# Editing a nanobody against a Cupriavidus phage integrase central domain-containing protein

Target, the phage integrase central domain-containing protein from Cupriavidus: MYQKDQDRIFKMVADEYLAEKEGQWTVKSAKHNRQLLHDHLYPAIGHRIMLSLSETDYQAILDRLCDNGMYETARKLRTRIHHVVAFAVEKGYASPSDLPFSPQRPLRA

Starting nanobody, numbered sequentially along its chain: QVQLQESGGGLVQPGGSLRLSCAASGSTSTFDFMGWYRQPPGKQREWVATIWSDGDIFYADSVKGRFAISRDNAKNTVYLQMNDLKPEDTAVYYCNALLNLRFSWGQGTQVTVSS

A model of the two together, with the target as the first chain:
């Protein structure tokens, strides 16, 4: 059974993404991006199998930040989430149809 | 090949404490993570806490501040200290571990919180 791509845990993929990208960022930006995921994603979904997550799951996290007045944090996190899943697609862990917040996806919520 | 064995469950009154242990055998490798899940009566299994090989620790909101996960790498054992127990904490508690993209699960240990 092929469980590698289906059983990949969100935090493991996101940590791999951060490790591959942090050399392209300033030290400050790399620290900020890592902290952003650690503080706002990993407590809620870090333990989840990545392919079990839906756009609704990601949106609920963003909504909570907005409810707390953290609009800029939510905006930055939305971008990071998209890039983490895009990284997963490039690695073959996910398909392009799994990309959240894409204009090509129906968003009738 | 990896085998997980939980212990430390039992019957306790509300407000009491229990400490669960989960010993791993069949591997000397460091697990990517070890964690605790629970299955309340008639409900789906739910995540409780995770401790990662990089040292990160996360808790479900329902247990944060009352439960503490820890690990003894020398013994390949993970612990769950459960304080201020409530009737809704009643469940079969399962340990799991992730190694080489494979999950291993324990058999579960019953925790019952009842007055």

All structures and binding outcomes here were computed, and none was measured.

## F33Y

Predicted affinity for the F33Y variant fell sharply. In the binder's CDR1 loop, F33 had only grazed target I9. Tyrosine adds just a hydroxyl to the ring, yet the variant could not be placed reliably on the target. So faint a contact did not explain the loss, and the starting design was kept.

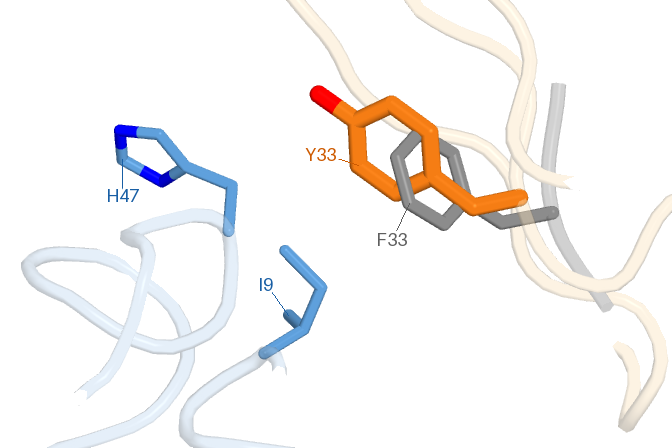
F33Y near target I9 and H47, with the old side chain gray, the new one orange and target residues blue. These views use one predicted model apiece and draw its polar contacts as dashes; the description keeps to bonds found in a majority of the models.

## D56E + L98F

D56E + L98F probably impaired binding, according to the prediction. In CDR2, binder D56 had rested against target K11, formed a salt bridge with it and hydrogen-bonded to target H38. In CDR3, L98 had leaned on target M12. Both replacements were larger and may have fitted poorly, but without a dependable model of the complex neither could be singled out. The pair was dropped.

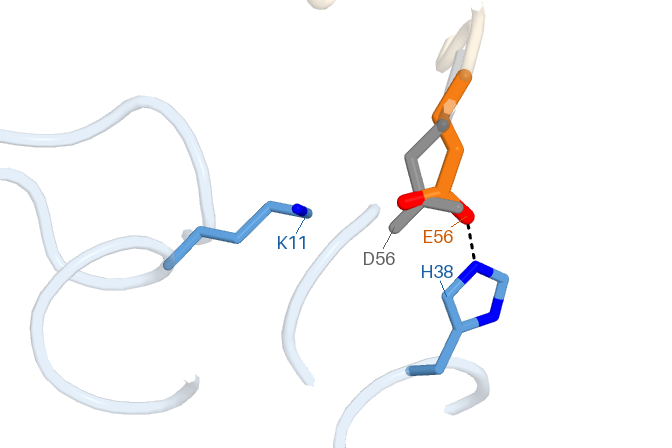
D56E beside target K11 and H38.

## F33Y + L101H

F33Y + L101H appeared beneficial to predicted binding. Binder Y33 lightly touched target I9 and H47. In CDR3, L101 had brushed target K4, D7, R8 and M12, whereas H101 brushed only D7 and R8. Elsewhere, binder D61 gained a salt bridge to target R64.

Since F33Y alone had done badly, the histidine evidently mattered, by itself or together with the tyrosine. A polar ring may suit this charged target loop better than leucine does. This variant became the best design so far.

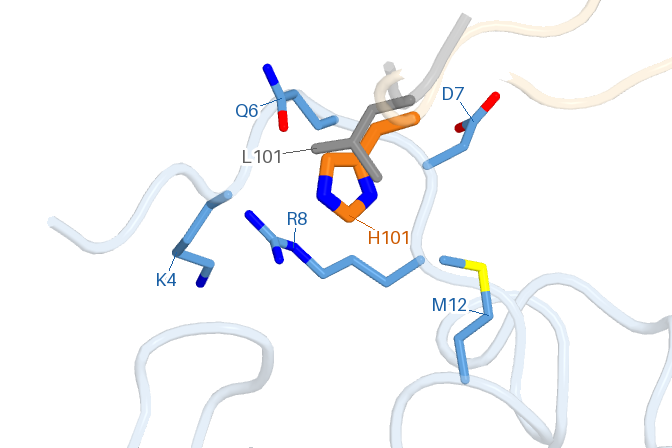
L101H near target K4, Q6, D7, R8 and M12.

## D32N + D54S

Predicted affinity went down steeply with D32N + D54S, and no trustworthy binding position emerged. Binder D32, in CDR1, had lain against target M12. D54, in CDR2, had made a salt bridge to target K11 while sitting near the like-charged target D15. Losing that bridge may have outweighed any relief from repulsion, although both edits removed a negative charge and their effects could not be separated. Neither was kept.

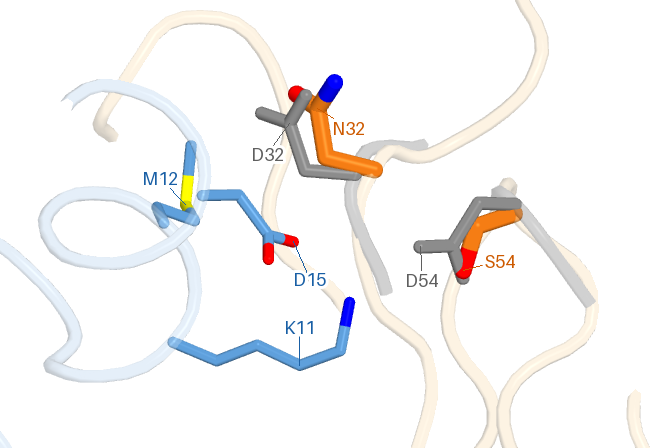
D32N + D54S laid onto the earlier design's pose, with target K11, M12 and D15.

## D56E + H101W

D56E + H101W probably weakened binding a great deal, as modelled. Glutamate kept the charge of binder D56 but moved it farther from the backbone, perhaps out of register with target K11 and H38. Tryptophan put a bulky ring where binder H101 had skimmed target D7 and R8. The placement was too uncertain to show what either did, and both were discarded.

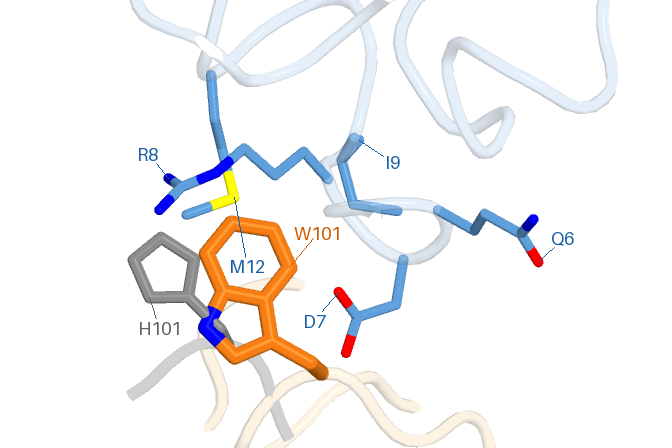
H101W beside target Q6, D7, R8, I9 and M12.

## D56T

D56T appeared highly detrimental to predicted binding and was set aside. This single edit isolated binder D56. Threonine can form hydrogen bonds, but it is neutral and cannot replace the salt bridge to target K11, and its branched shape may not reach target H38. The complex no longer had a convincing arrangement, which suggested that the aspartate helped anchor it.

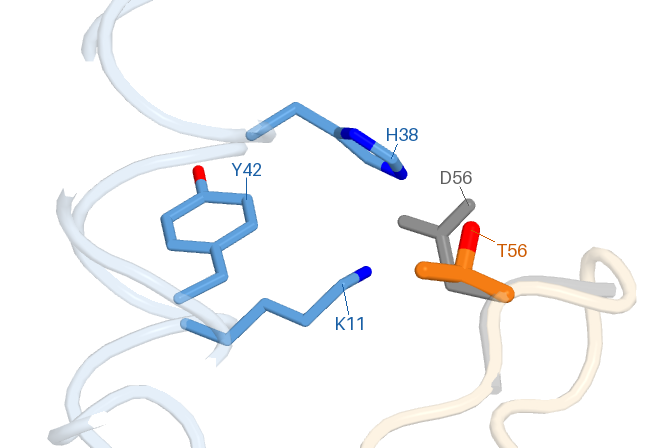
D56T laid onto the earlier design's pose, with target K11, H38 and Y42.

## D32M + F58I

Computed affinity for the D32M + F58I variant dropped heavily. Binder D32 had contacted target M12, while the ring of F58, in CDR2, had nestled among target K11, H38, Y42 and P43. Isoleucine is hydrophobic but lacks a flat face to lay against these residues. That was a plausible cause, though the methionine could have contributed and no reliable structure was obtained. The edits were not retained.

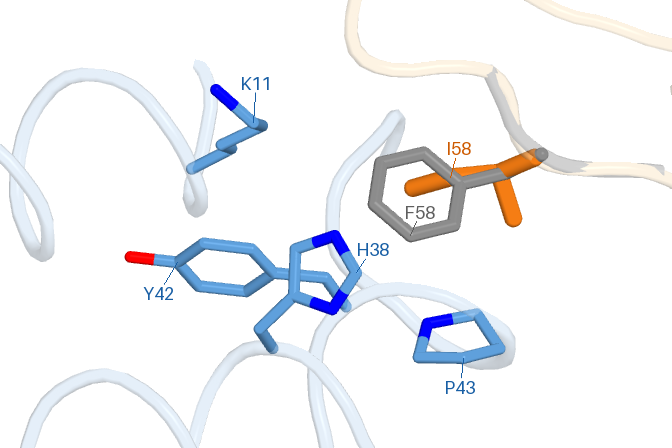
F58I laid onto the earlier design's pose, with target K11, H38, Y42 and P43.

## Y59R

Y59R was predicted to impair binding severely. Binder Y59, in CDR2, had made only glancing contact with target P43, and the arginine found no steady partner on the target. The salt bridge from binder D61 to target R64 also disappeared. The new positive charge may have disturbed that nearby pairing, so even a peripheral residue could matter indirectly. Tyrosine stayed.

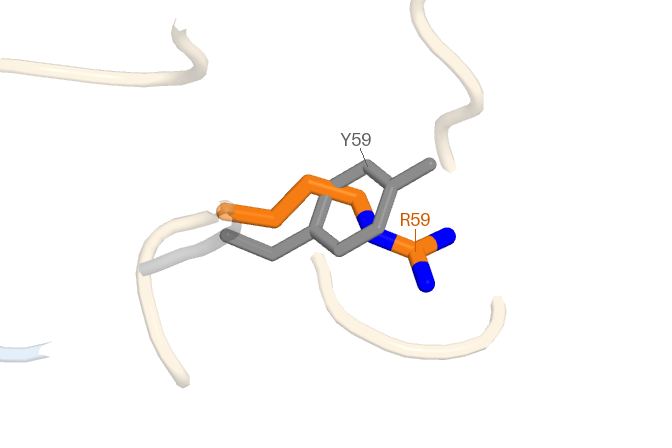
Y59R, with no target residue close enough to be drawn.

## F58L

F58L appeared very harmful to modelled binding, leaving the binder without a well-defined position. Here binder F58 was changed alone. Leucine preserved its oily character, but presumably could not cover the patch formed by target K11, H38, Y42 and P43 as the aromatic ring had. Phenylalanine was retained.

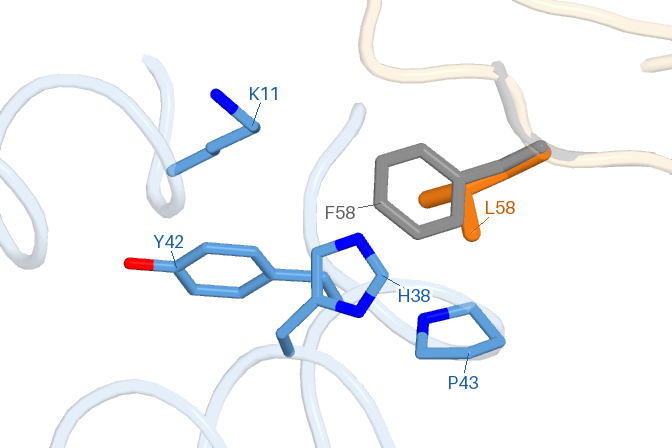
F58L laid onto the earlier design's pose, with target K11, H38, Y42 and P43.

## W52Y + H101P

Predicted affinity for the W52Y + H101P variant fell a long way. Binder W52, in CDR2, had covered target I9, K11 and M12, and H101 had sat at the edge of target D7 and R8. Tyrosine brought a hydroxyl toward a largely nonpolar patch, while proline restricted the CDR3 backbone. Either could have been responsible, as the modelled complex was unreliable. Neither was carried forward.

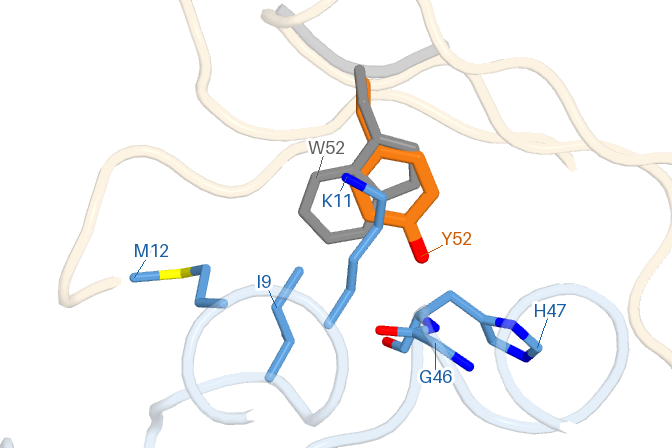
W52Y near target I9, K11, M12, G46 and H47.

## F103L

F103L probably improved binding greatly, by the prediction. In CDR3, binder F103 had pressed against target I9. L103 instead lay against target D7 and I49 and made a backbone hydrogen bond to D7, while binder H101 settled onto target R8. The smaller side chain seemed to let CDR3 fit more closely along the target loop. This became the best design so far.

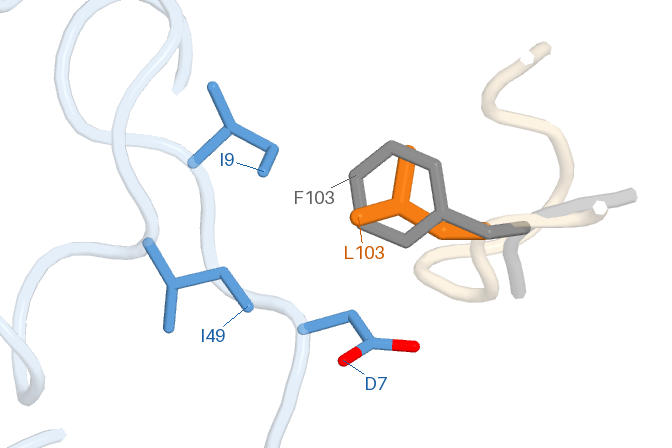
F103L among target D7, I9 and I49.

## F58M + L98F

F58M + L98F appeared detrimental to predicted binding, and the binder adopted a different pose. Compared with F58, binder M58 kept target K11 and Y42 but exchanged H38 and P43 for G46 and H47. Binder L98 had touched target I9 and M12, whereas F98 met target E16. Losing a ring at one position and adding one at the other may have displaced the binder, but their shares were unknown. Both edits were dropped.

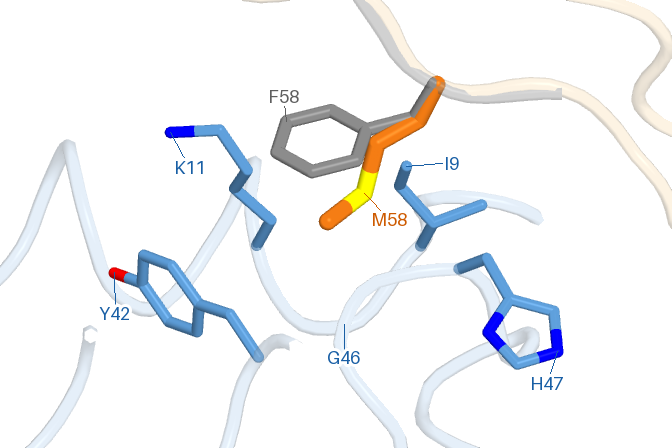
F58M with the old binder laid onto the new pose, near target I9, K11, Y42, G46 and H47.

## W52F

Predicted affinity for the W52F variant went up. Binder F52 covered the same target residues as the tryptophan had, namely I9, K11 and M12, and binder L98 lost its contact with I9. These contacts did not explain the gain, though a compact, nonpolar ring may fit the patch more easily. W52F joined F33Y, L101H and F103L in the best design so far.

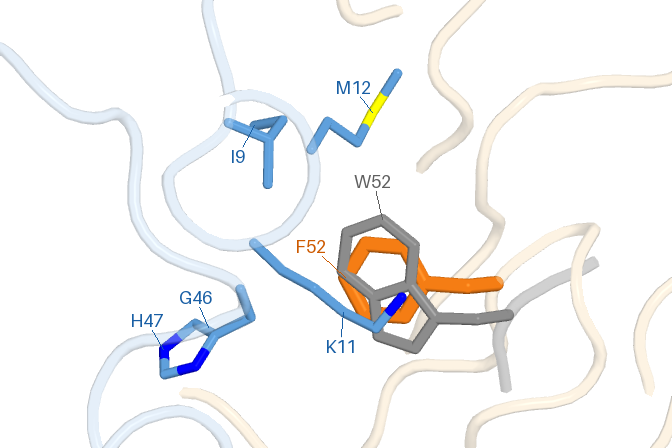
W52F near target I9, K11, M12, G46 and H47.

## H101P + R102L

H101P + R102L probably cost much of the predicted binding, and no credible pose remained. By now binder H101 lay against target Q6 and R8 and shared a backbone-to-backbone hydrogen bond with D7. Its CDR3 neighbour R102 skimmed target D5 and D7. Proline lacks a backbone NH and could disrupt the pairing, while leucine removed a positive charge beside acidic residues. The two effects were not separated, and the pair was rejected.

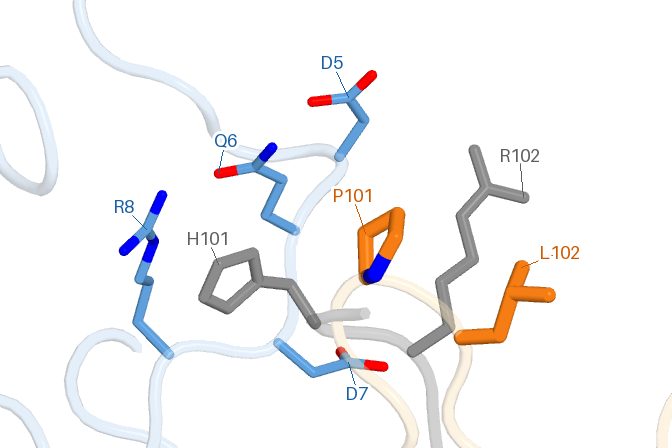
H101P + R102L laid onto the earlier design's pose, with target D5, Q6, D7 and R8.

## Y33F

Y33F appeared strongly detrimental to computed binding. Both rings rested on target I9, but with phenylalanine, binder L103 lost contact with target I49. The hydroxyl may have helped position CDR3 indirectly. Tyrosine had been harmful in the starting design, so its value seemed to depend on the surrounding residues. Y33 was kept.

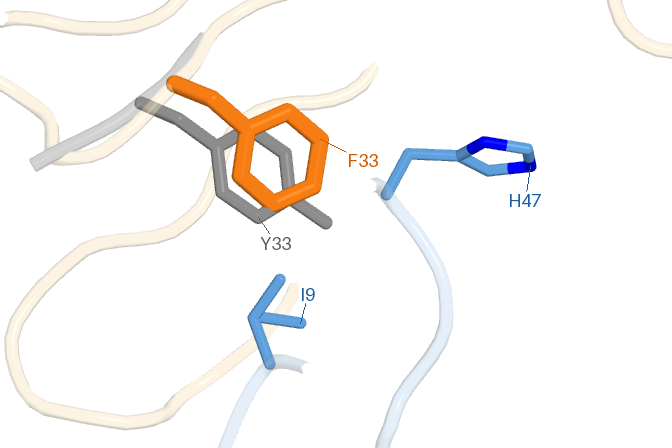
Y33F near target I9 and H47.

## L98H

Predicted affinity went down with L98H. The histidine still met target M12, and binder Y33 gained a contact there. However, binder F52 lost M12, and L103 lost both target I49 and its backbone hydrogen bond to target D7. A polar ring in place of leucine seemed to unsettle its neighbours, so L98 stayed.

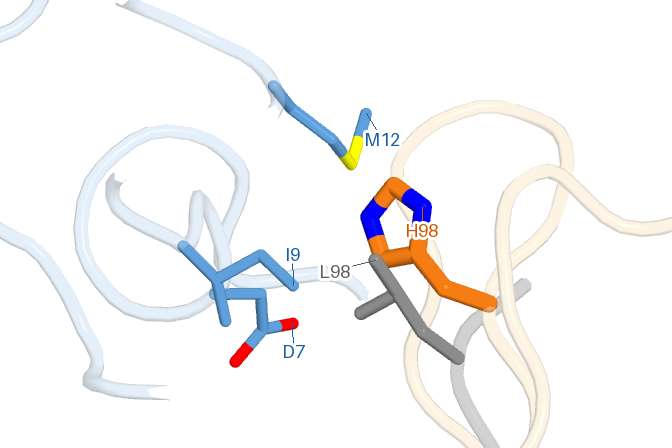
L98H beside target D7, I9 and M12.

## D56S

D56S was expected to impair binding. Binder S56 only grazed target K11, with neither the aspartate's salt bridge nor its hydrogen bond to target H38. Serine is short and neutral. Together with the threonine result, this suggested that a hydroxyl could not stand in for the carboxylate, and D56 was retained.

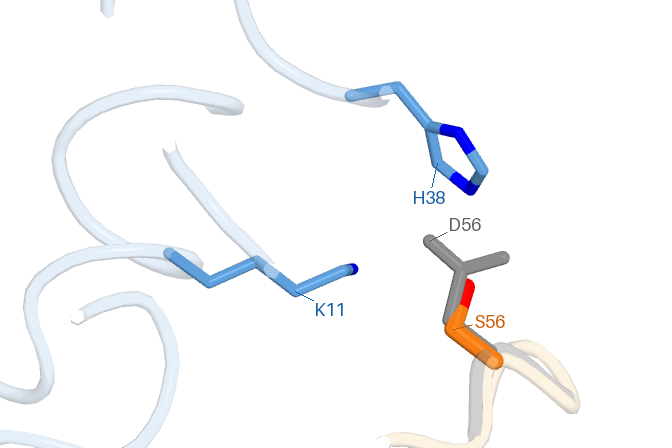
D56S beside target K11 and H38.

## D32Y + L98I

D32Y + L98I appeared unfavorable for predicted binding. Binder Y32 kept the contact with target M12, but I98 lay against target I9 instead of M12. Binder Y33 gained target H47, while F52 lost M12 and L103 lost target I49. Either the larger ring or isoleucine's different branching could have shifted the packing. Neither edit was adopted.

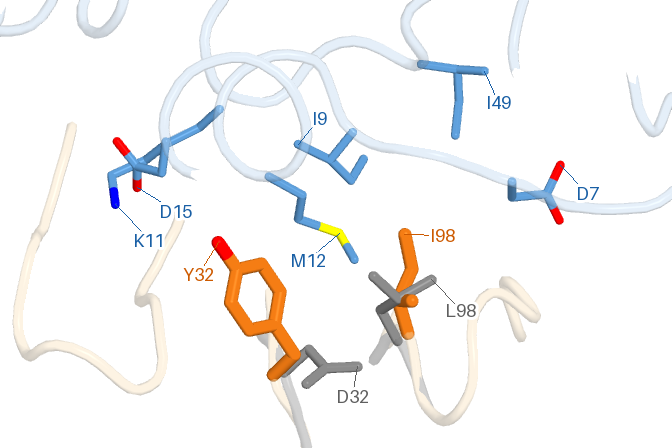
D32Y + L98I near target D7, I9, K11, M12, D15 and I49.

## D32P + L98F

Predicted affinity for the D32P + L98F variant fell markedly. Binder P32 still touched target M12, F98 extended from M12 to target D7 and R8, and binder H101 gained a hydrogen bond to R8. Yet binder F52 again lost M12. Crowding by phenylalanine or stiffening of CDR1 by proline may have outweighed the added contacts, and the pair was discarded.

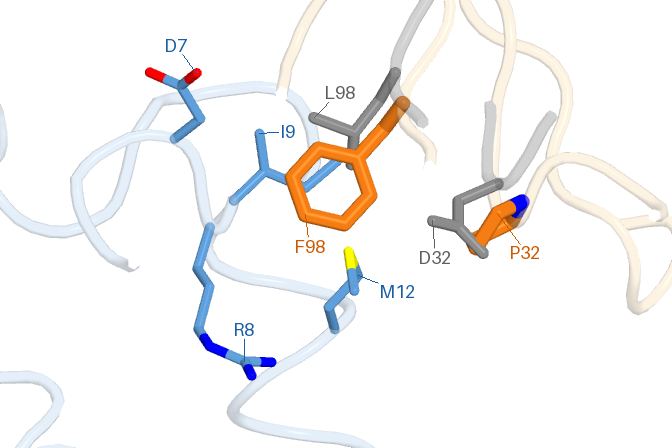
D32P + L98F beside target D7, R8, I9 and M12.

## The resulting design and the target's preferences

The best design overall carried F33Y + W52F + L101H + F103L. It had a confidently modelled interface and far better predicted binding than the start.

Its sequence: QVQLQESGGGLVQPGGSLRLSCAASGSTSTFDYMGWYRQPPGKQREWVATIFSDGDIFYADSVKGRFAISRDNAKNTVYLQMNDLKPEDTAVYYCNALLNHRLSWGQGTQVTVSS

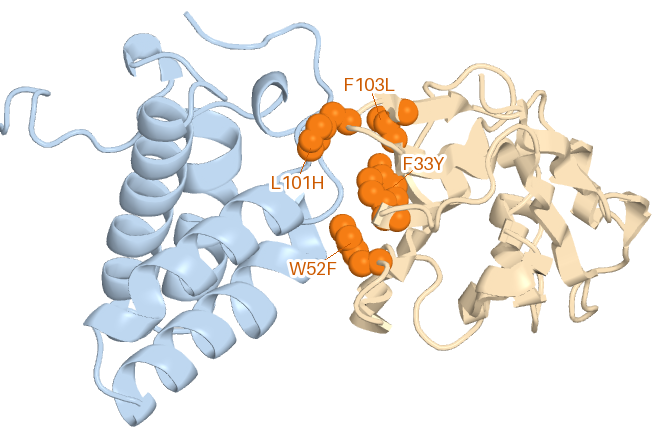
The whole final complex, with the target pale blue, the binder pale orange and side chains that differ from the start as orange spheres.

Around target K11, the predictions favored short acidic side chains and aromatic rings. Binder D54 and D56 formed salt bridges to the lysine, with D56 also hydrogen-bonding to target H38. F58 covered target K11, H38, Y42 and P43, and framework W47 rested on target H47.

Over target I9 and M12, the predictions favored nonpolar groups of moderate size. Phenylalanine was preferred to tryptophan at binder position 52, and leucine to histidine at 98. Y33 was favored against I9 in the edited design, though not in the starting one. Binder D32 also touched M12, but was never changed alone.

Along target Q6, D7 and R8, the predictions favored a close-fitting CDR3. Binder H101 and L103 made backbone hydrogen bonds to D7, and the compact L103 also reached target I49.

The predictions argued against neutral hydroxyl side chains at binder position 56, leucine at 58 and arginine at 59. Glutamate at 56, proline at 101 and phenylalanine at 98 also fared poorly, though only in paired edits. Finally, they warned against edits that pulled binder F52 off target M12 or L103 off target I49, even when new contacts formed elsewhere.